# Side-chain mutations in a minibinder for a YhcH/YjgK/YiaL family protein

The site on this target, a YhcH/YjgK/YiaL family protein from Bacteroidota, mixes aromatic and aliphatic side chains with charges of both signs, spread over strands and loops. A binder must cover the nonpolar surfaces while leaving the charged groups either paired or open to water. Here a 72-residue helical minibinder is mutated against that surface. All structures and changes in binding come from prediction, not experiment.

Target sequence: MILDSVDNIEFYKSFNADIYEGLQFIKNAPVDIALGEYPISANVKALVMEYETKIDNGFGYEAHKRVIDIQFPFIGKELVKYVTLDKLSAYTAYDEVKDVTFYRTTEPESEVVIGNGIYGIFFPIDAHAPQHCYSNMPEYIKKIVIKIKVT

Starting binder sequence: SEEARKRMMQVAYAREFPAFVDEQLAEIERSEDPEALKAETEREMEEMKEEFKERFGGSFDEFIYEEAHEFQ

Backbone model:
Amino acid sequence: MILDSVDNIEFYKSFNADIYEGLQFIKNAPVDIALGEYPISANVKALVMEYETKIDNGFGYEAHKRVIDIQFPFIGKELVKYVTLDKLSAYTAYDEVKDVTFYRTTEPESEVVIGNGIYGIFFPIDAHAPQHCYSNMPEYIKKIVIKIKVT
Amino acid sequence: SEEARKRMMQVAYAREFPAFVDEQLAEIERSEDPEALKAETEREMEEMKEEFKERFGGSFDEFIYEEAHEFQ
Repeated sequence: MILDSVDNIEFYKSFNADIYEGLQFIKNAPVDIALGEYPISANVKALVMEYETKIDNGFGYEAHKRVIDIQFPFIGKELVKYVTLDKLSAYTAYDEVKDVTFYRTTEPESEVVIGNGIYGIFFPIDAHAPQHCYSNMPEYIKKIVIKIKVT
Repeated sequence: SEEARKRMMQVAYAREFPAFVDEQLAEIERSEDPEALKAETEREMEEMKEEFKERFGGSFDEFIYEEAHEFQ
């Protein structure tokens, strides 16, 4: 998992071309970008979504087998819980179409805050539980999620 | 309406399932025979998902995905 600022995206230019392409989309997105799905390249797409944060997101952790997730709230801040897959118990079957499994855990979890210029990168081994309040108060979120195929 | 009541029951059922899983994981952690309790929990989860399908006509796993992404 990577936690970093949109001011540092140039550091990733040589690291992974698809990650860098997704970070450029995030940095260049207009503030009034419409909700929906945006193809970027053969391996990269963006999802623009909105919601309110919750004290408990109600579904727990999700992980993706075939994509890297970049998550960036450009309106609002949210707390994302993070645990590696080896610490998790699946409670749904892997969905081949949606590329997702949902998990629960009793293990201690790490917490990060994303938004206000900070993004998170979640690899296939990184299960994440988004949509949480960082301040115990619901907050409006408008978020870009970059989906990057892993071949 | 009957459709609104059905959806409210689906949401209630779907929210109770993760709570059941969390409770069972805690029991497994405290168990002197965690593998037996784990296997029993897996069977019960499958029964709950079949009940969801019989009562509501759709997959529980699909419903969880939609709930997680309903707000986009």

In the starting model, binder helix 1 lies along target R104, which forms a salt bridge with binder D22. Binder F17, F60 and I64 gather around target Y91, and binder helix 3 continues across target F102 and F59. Every mutation is in the binder, and each trial is compared with the current lead, the best design up to that point.

## Trial 1: E66D

E66D is expected to hurt binding. Neither side chain makes steady contact with the target from this position in helix 3, so the interface offers no explanation. Aspartate's lower helix propensity may be responsible. The starting design remains the current lead.

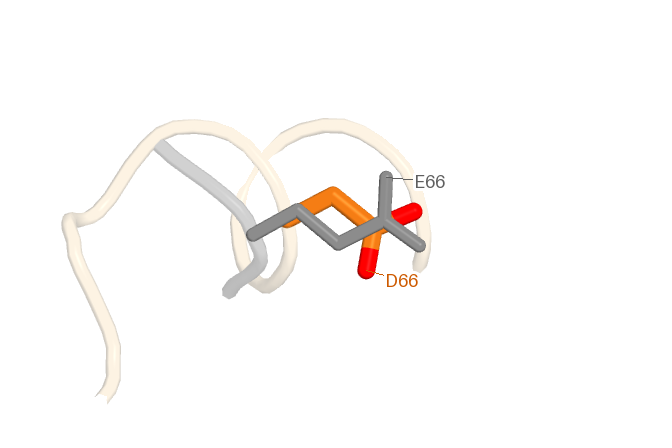
E66D, with no target residue close enough to draw; close-ups show the old side chain in gray, the new one in orange and target residues in blue. The close-ups each come from a single predicted structure, whose polar contacts are dashed; the text counts only contacts that most of the models share.

## Trial 2: V21A+E29Q

V21A+E29Q is expected to hurt, and neither mutation is kept. In helix 1, V21 rests against target R104, while E29 sits near the like charge of target E107. Glutamine removes that charge, but alanine offers less surface to the arginine. The variant cannot be placed confidently on the target, so its contacts are unknown.

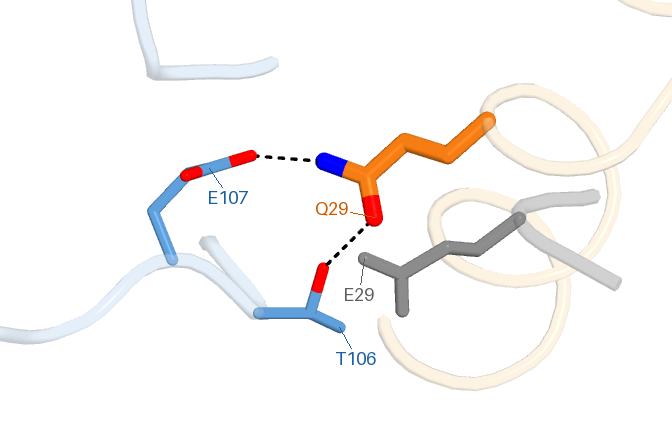
E29Q with target T106 and E107.

## Trial 3: A14L+P18V

A14L+P18V is expected to help and becomes the current lead. In helix 1, A14 has no steady partner, whereas leucine just reaches target G58. Valine keeps the proline's contact with target R104 and restores a backbone NH, which may steady the helix. Elsewhere, binder E29 gains contact with target T106, binder Y65 meets target D95, and binder E67 forms a salt bridge with target K54. This trial does not separate the two mutations.

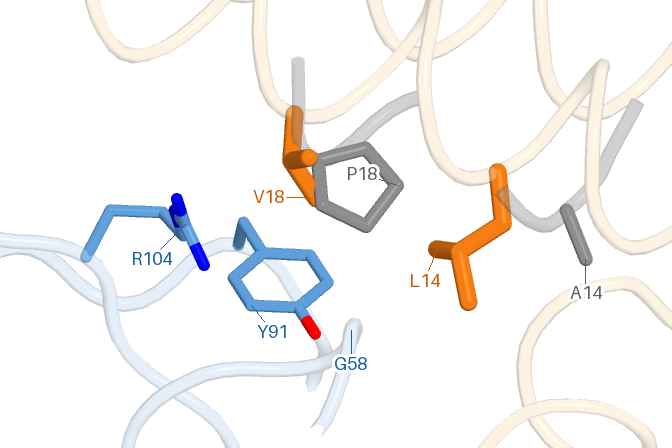
A14L+P18V with target G58, Y91 and R104.

## Trial 4: Y65H+A68K

The helix 3 pair Y65H+A68K is expected to hurt and is dropped. Histidine preserves the tyrosine's hydrogen bond to target D95 and its contacts with target K98, V100 and F102, but no longer packs against D95. Lysine retains the alanine's contacts with target F59, F102 and Q131 and adds a salt bridge to target E62. Binder V18 gains target Y91, while binder E29 and H69 lose packing on target T106 and Y51, respectively. The new ion pair evidently does not offset the costs.

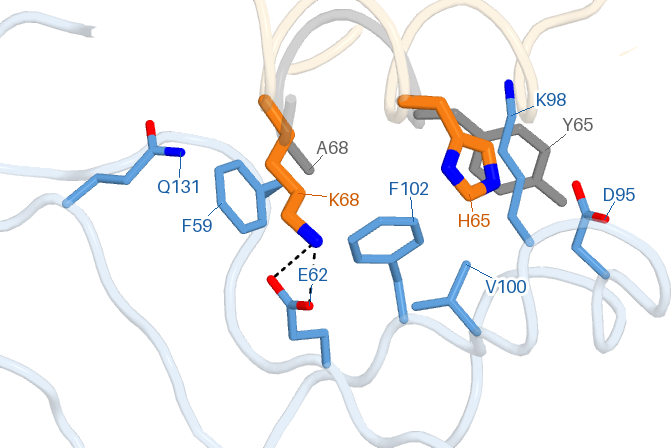
Y65H+A68K with target F59, E62, D95, K98, V100, F102 and Q131.

## Trial 5: E29R

E29R is expected to leave binding about the same, so the current lead stands. Glutamate hydrogen-bonds to target T106 but lies close to target E107, whereas arginine only grazes both. Relief of repulsion may balance the lost hydrogen bond, or this position may contribute little.

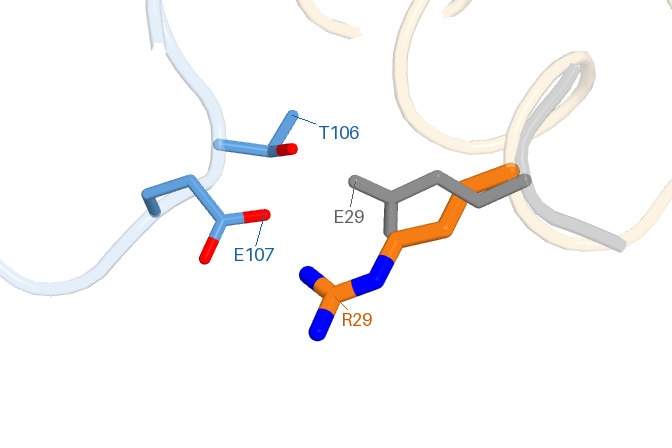
E29R with target T106 and E107.

## Trial 6: D22Y+Q72L

D22Y+Q72L is expected to hurt severely and is discarded. Tyrosine cannot reproduce the salt bridge from D22 to target R104, and leucine replaces a terminal glutamine that lies against target V97. No reliable binding mode emerges. Loss of the ion pair is a plausible cause, though it is not isolated here.

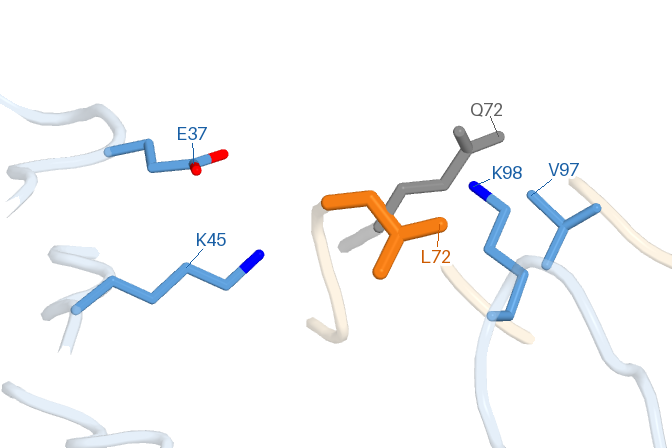
Q72L with target E37, K45, V97 and K98.

## Trial 7: F17I+V18Q

F17I+V18Q is expected to hurt greatly, and the current lead is unchanged. F17 packs against target Y91, but isoleucine finds no steady partner. Glutamine keeps the valine's contact with target R104 and adds hydrogen bonds to target Y91 and the backbone of target G58. The three contacts gained elsewhere in trial 3 disappear. Hydrogen bonds that displace water often yield little, and may be a poor exchange for aromatic packing.

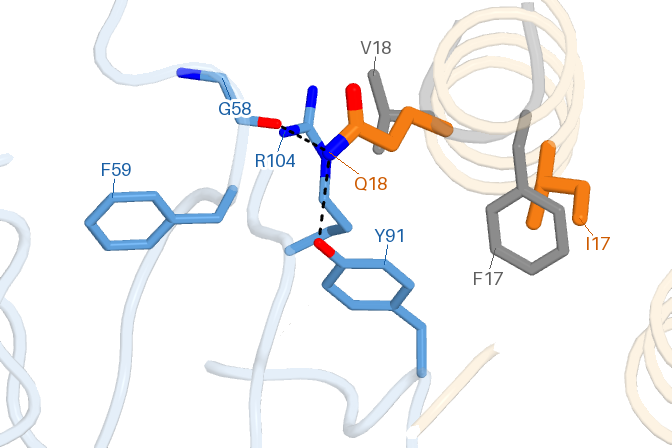
F17I+V18Q with target G58, F59, Y91 and R104.

## Trial 8: I64V+F71N

I64V+F71N is expected to help, and both mutations enter the current lead. In helix 3, isoleucine contacts only target F102, while the smaller valine meets target Y91, T92 and F102, suggesting a closer fit. In the C-terminal loop, F71 brushes target K98, whereas asparagine brushes target E50 and Y51. The tail rearranges: binder Q72 settles on target M49 and Y51, and binder E70 leaves the like charge of target E62. Either mutation could account for the gain.

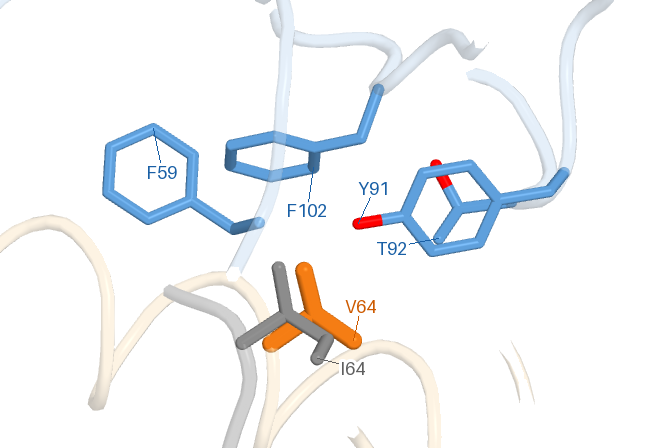
I64V with target F59, Y91, T92 and F102.

## Trial 9: E70P

E70P is expected to help and is carried forward. The glutamate has no steady partner, but proline lies against target Y51, taking over from binder Q72. Binder E62 also regains a salt bridge with target K98. Proline rings pack well on aromatic faces, and the restricted backbone may help organize this loop.

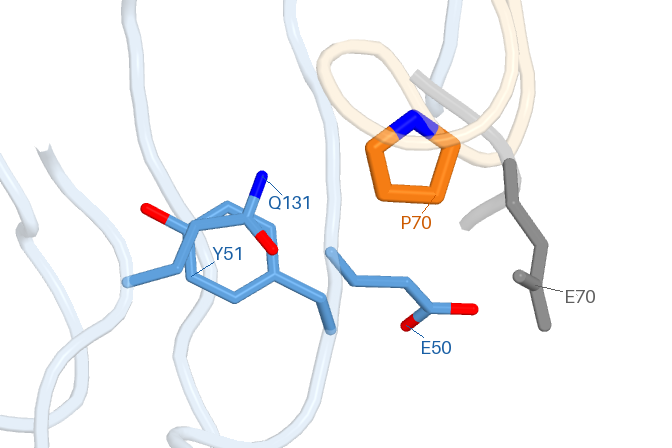
E70P with target E50, Y51 and Q131.

## Trial 10: V18P

Restoring the original residue with V18P is expected to hurt severely, so valine stays. Valine now touches both target Y91 and R104, while proline reaches only R104. Lost packing and a missing helical hydrogen bond may both contribute. Unlike loop position 70, this helical position appears ill suited to proline.

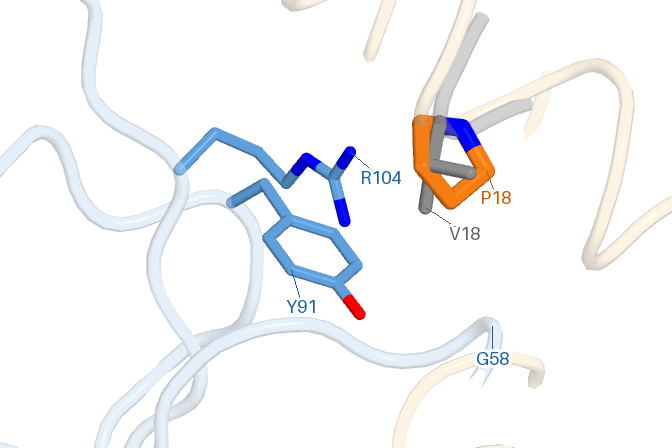
V18P with target G58, Y91 and R104.

## Trial 11: E67L+A68H

E67L+A68H is expected to hurt greatly and is not retained. E67 lightly touches target K54, F59 and Q131, while leucine makes no steady contact. Histidine keeps the alanine's packing on target F59 and F102 and its backbone hydrogen bond to target Q131. The contacts explain little, although crowding at position 68 or removal of a negative charge near the target's lysine could matter.

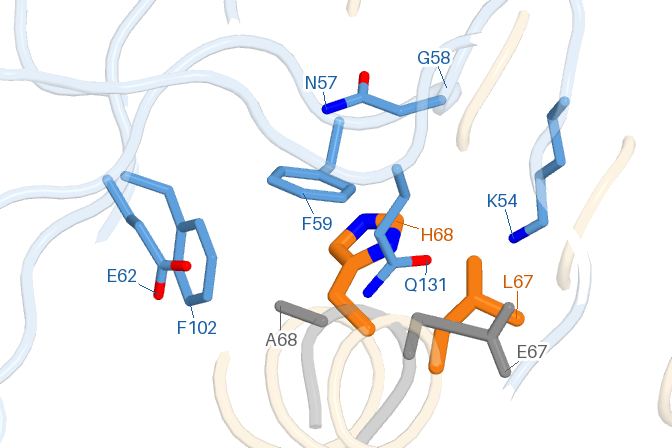
E67L+A68H with target K54, N57, G58, F59, E62, F102 and Q131.

## Trial 12: L14W+E67D

L14W+E67D is expected to hurt, leaving the current lead in place. Tryptophan packs against target G58 and F59, where leucine only skims target G58 and Y91. Aspartate, like glutamate, makes marginal contacts around target K54 and F59. Binder V64 loses target T92, so the bulky indole may shift the fit, or aspartate may weaken helix 3.

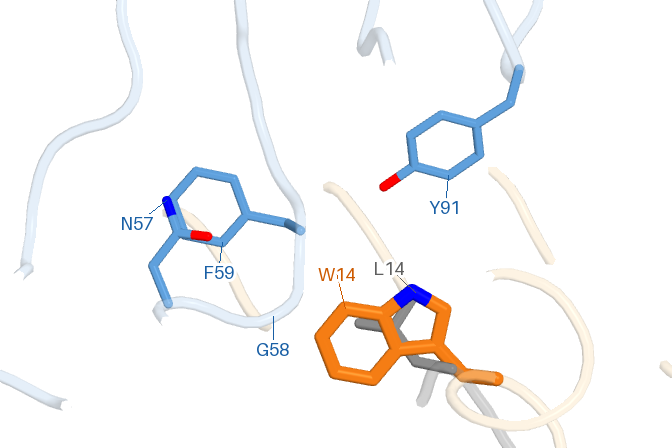
L14W with target N57, G58, F59 and Y91.

## Trial 13: Q72L

Q72L alone is expected to make little difference and is not adopted. Leucine turns the glutamine's faint contacts with target L47 and M49 into nonpolar packing, but a chain terminus may be too mobile to benefit. This points toward D22Y as the damaging mutation in trial 6, although the tail has changed since then.

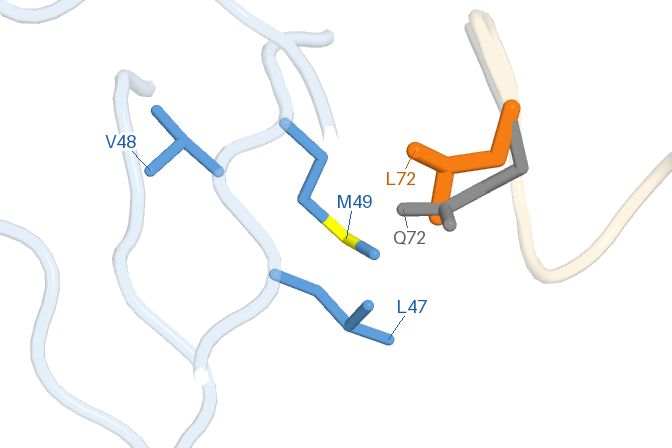
Q72L with target L47, V48 and M49.

## Trial 14: V21I+D22E

Binding is expected to be hurt severely by V21I+D22E, which is set aside. Each side chain grows by one carbon. Isoleucine touches target Y91 as well as R104, and glutamate preserves the salt bridge to R104. Binder L25 gains target T105, but binder V18 loses target Y91. These modest shifts do not explain so large a penalty, though spacing around the arginine may be tightly constrained.

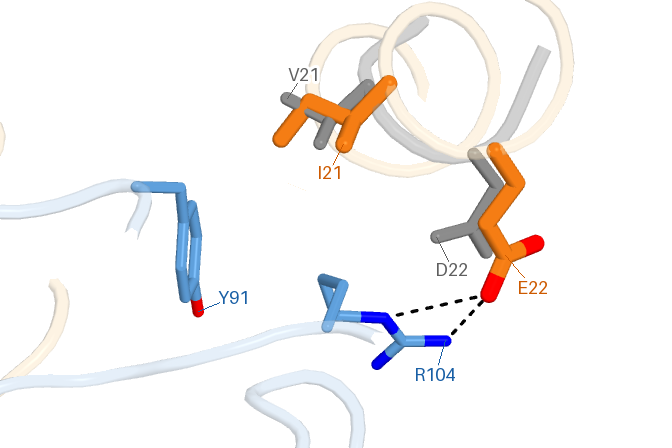
V21I+D22E with target Y91 and R104.

## Trial 15: V18L

V18L is expected to neither help nor hurt appreciably, and valine is retained. Leucine maintains contact with target Y91 and R104 and also reaches target F59, while binder E62 loses its salt bridge to target K98. The position appears to accept either aliphatic side chain.

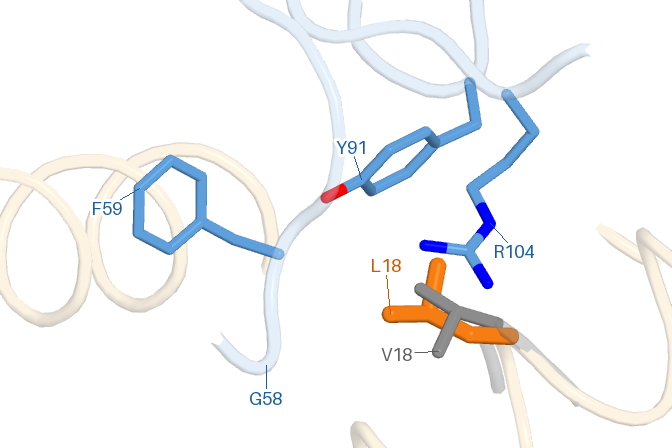
V18L with target G58, F59, Y91 and R104.

## Trial 16: K49I+Y65P

K49I+Y65P is expected to hurt greatly and is dropped. In helix 2, K49 donates a hydrogen bond to the backbone of target Y91, which an isoleucine side chain cannot do. Y65 covers target K98, V100 and F102, and proline both removes its aromatic ring and risks breaking helix 3. The variant's placement is uncertain, and either mutation could be responsible.

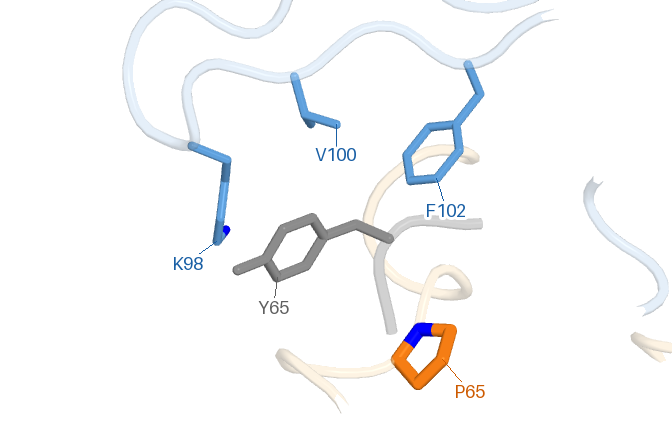
Y65P with target K98, V100 and F102, the variant being overlaid on the current lead's pose.

## Trial 17: L25K+M45R

L25K+M45R is expected to hurt, so neither mutation is kept. L25 in helix 1 rests on target S89 and R104, and M45 in helix 2 on target Y91. Lysine only grazes target K87, S89, T105 and T106, and arginine scarcely meets target A90 and Y91. Both charged side chains probably favor water over these surfaces, and the lysine also approaches like charges.

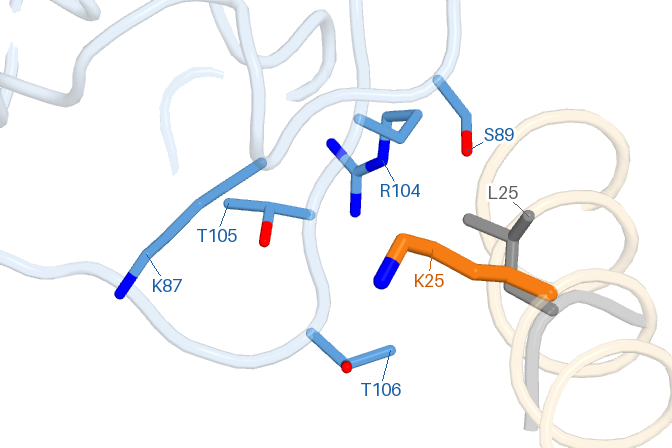
L25K with target K87, S89, R104, T105 and T106.

## Trial 18: A68M

A68M is expected to hurt and is not carried forward. Methionine still packs on target F59 and F102, but the backbone hydrogen bond switches from target Q131 to K54. Binder L14 and R15 gain contact with target F59, while binder P70 loses target Y51. The larger side chain seems to displace the end of helix 3, and a preference for alanine also fits the lysine and histidine variants.

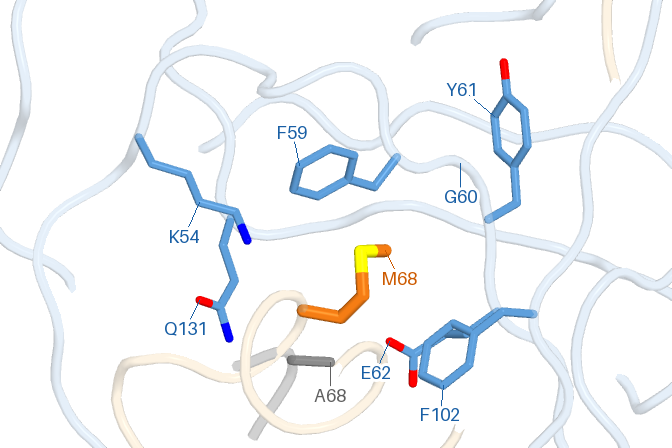
A68M with target K54, F59, G60, Y61, E62, F102 and Q131.

## The final design

The best design overall is that of trial 9, carrying A14L+P18V+I64V+E70P+F71N. It is predicted to bind far better than the start, and its interface is modelled with confidence.

Final binder sequence: SEEARKRMMQVAYLREFVAFVDEQLAEIERSEDPEALKAETEREMEEMKEEFKERFGGSFDEFVYEEAHPNQ

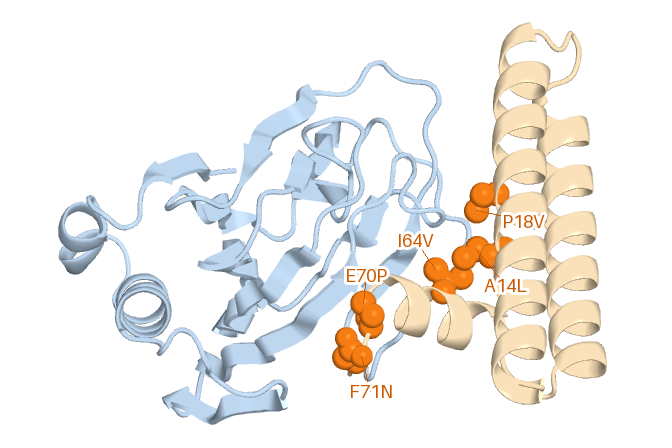
The final complex, with the target in pale blue, the binder in pale orange and side chains that differ from the start as orange spheres.

## What the target wants from a binder

The predictions favor a nonpolar enclosure for target Y91, built from binder F17, V18, M45, F60 and V64, with binder K49 hydrogen-bonding to its backbone. Position 18 takes valine or leucine. Target R104 is best served by binder D22 beside the aliphatic V18, V21 and L25. Over target F102, the preferred binder combination is compact V64, aromatic Y65 and small A68, and binder P70 suits target Y51. Several of these preferences rest on paired mutations, and F60 is untested.

The predictions disfavor proline within the contacting helices, extra bulk at binder position 68, longer side chains together at 21 and 22, and charges together at 25 and 45. Reversing the charge at 29 or making 72 nonpolar brings no expected gain. Added contacts appear worthwhile only when they leave the packing around target Y91, F102 and R104 undisturbed.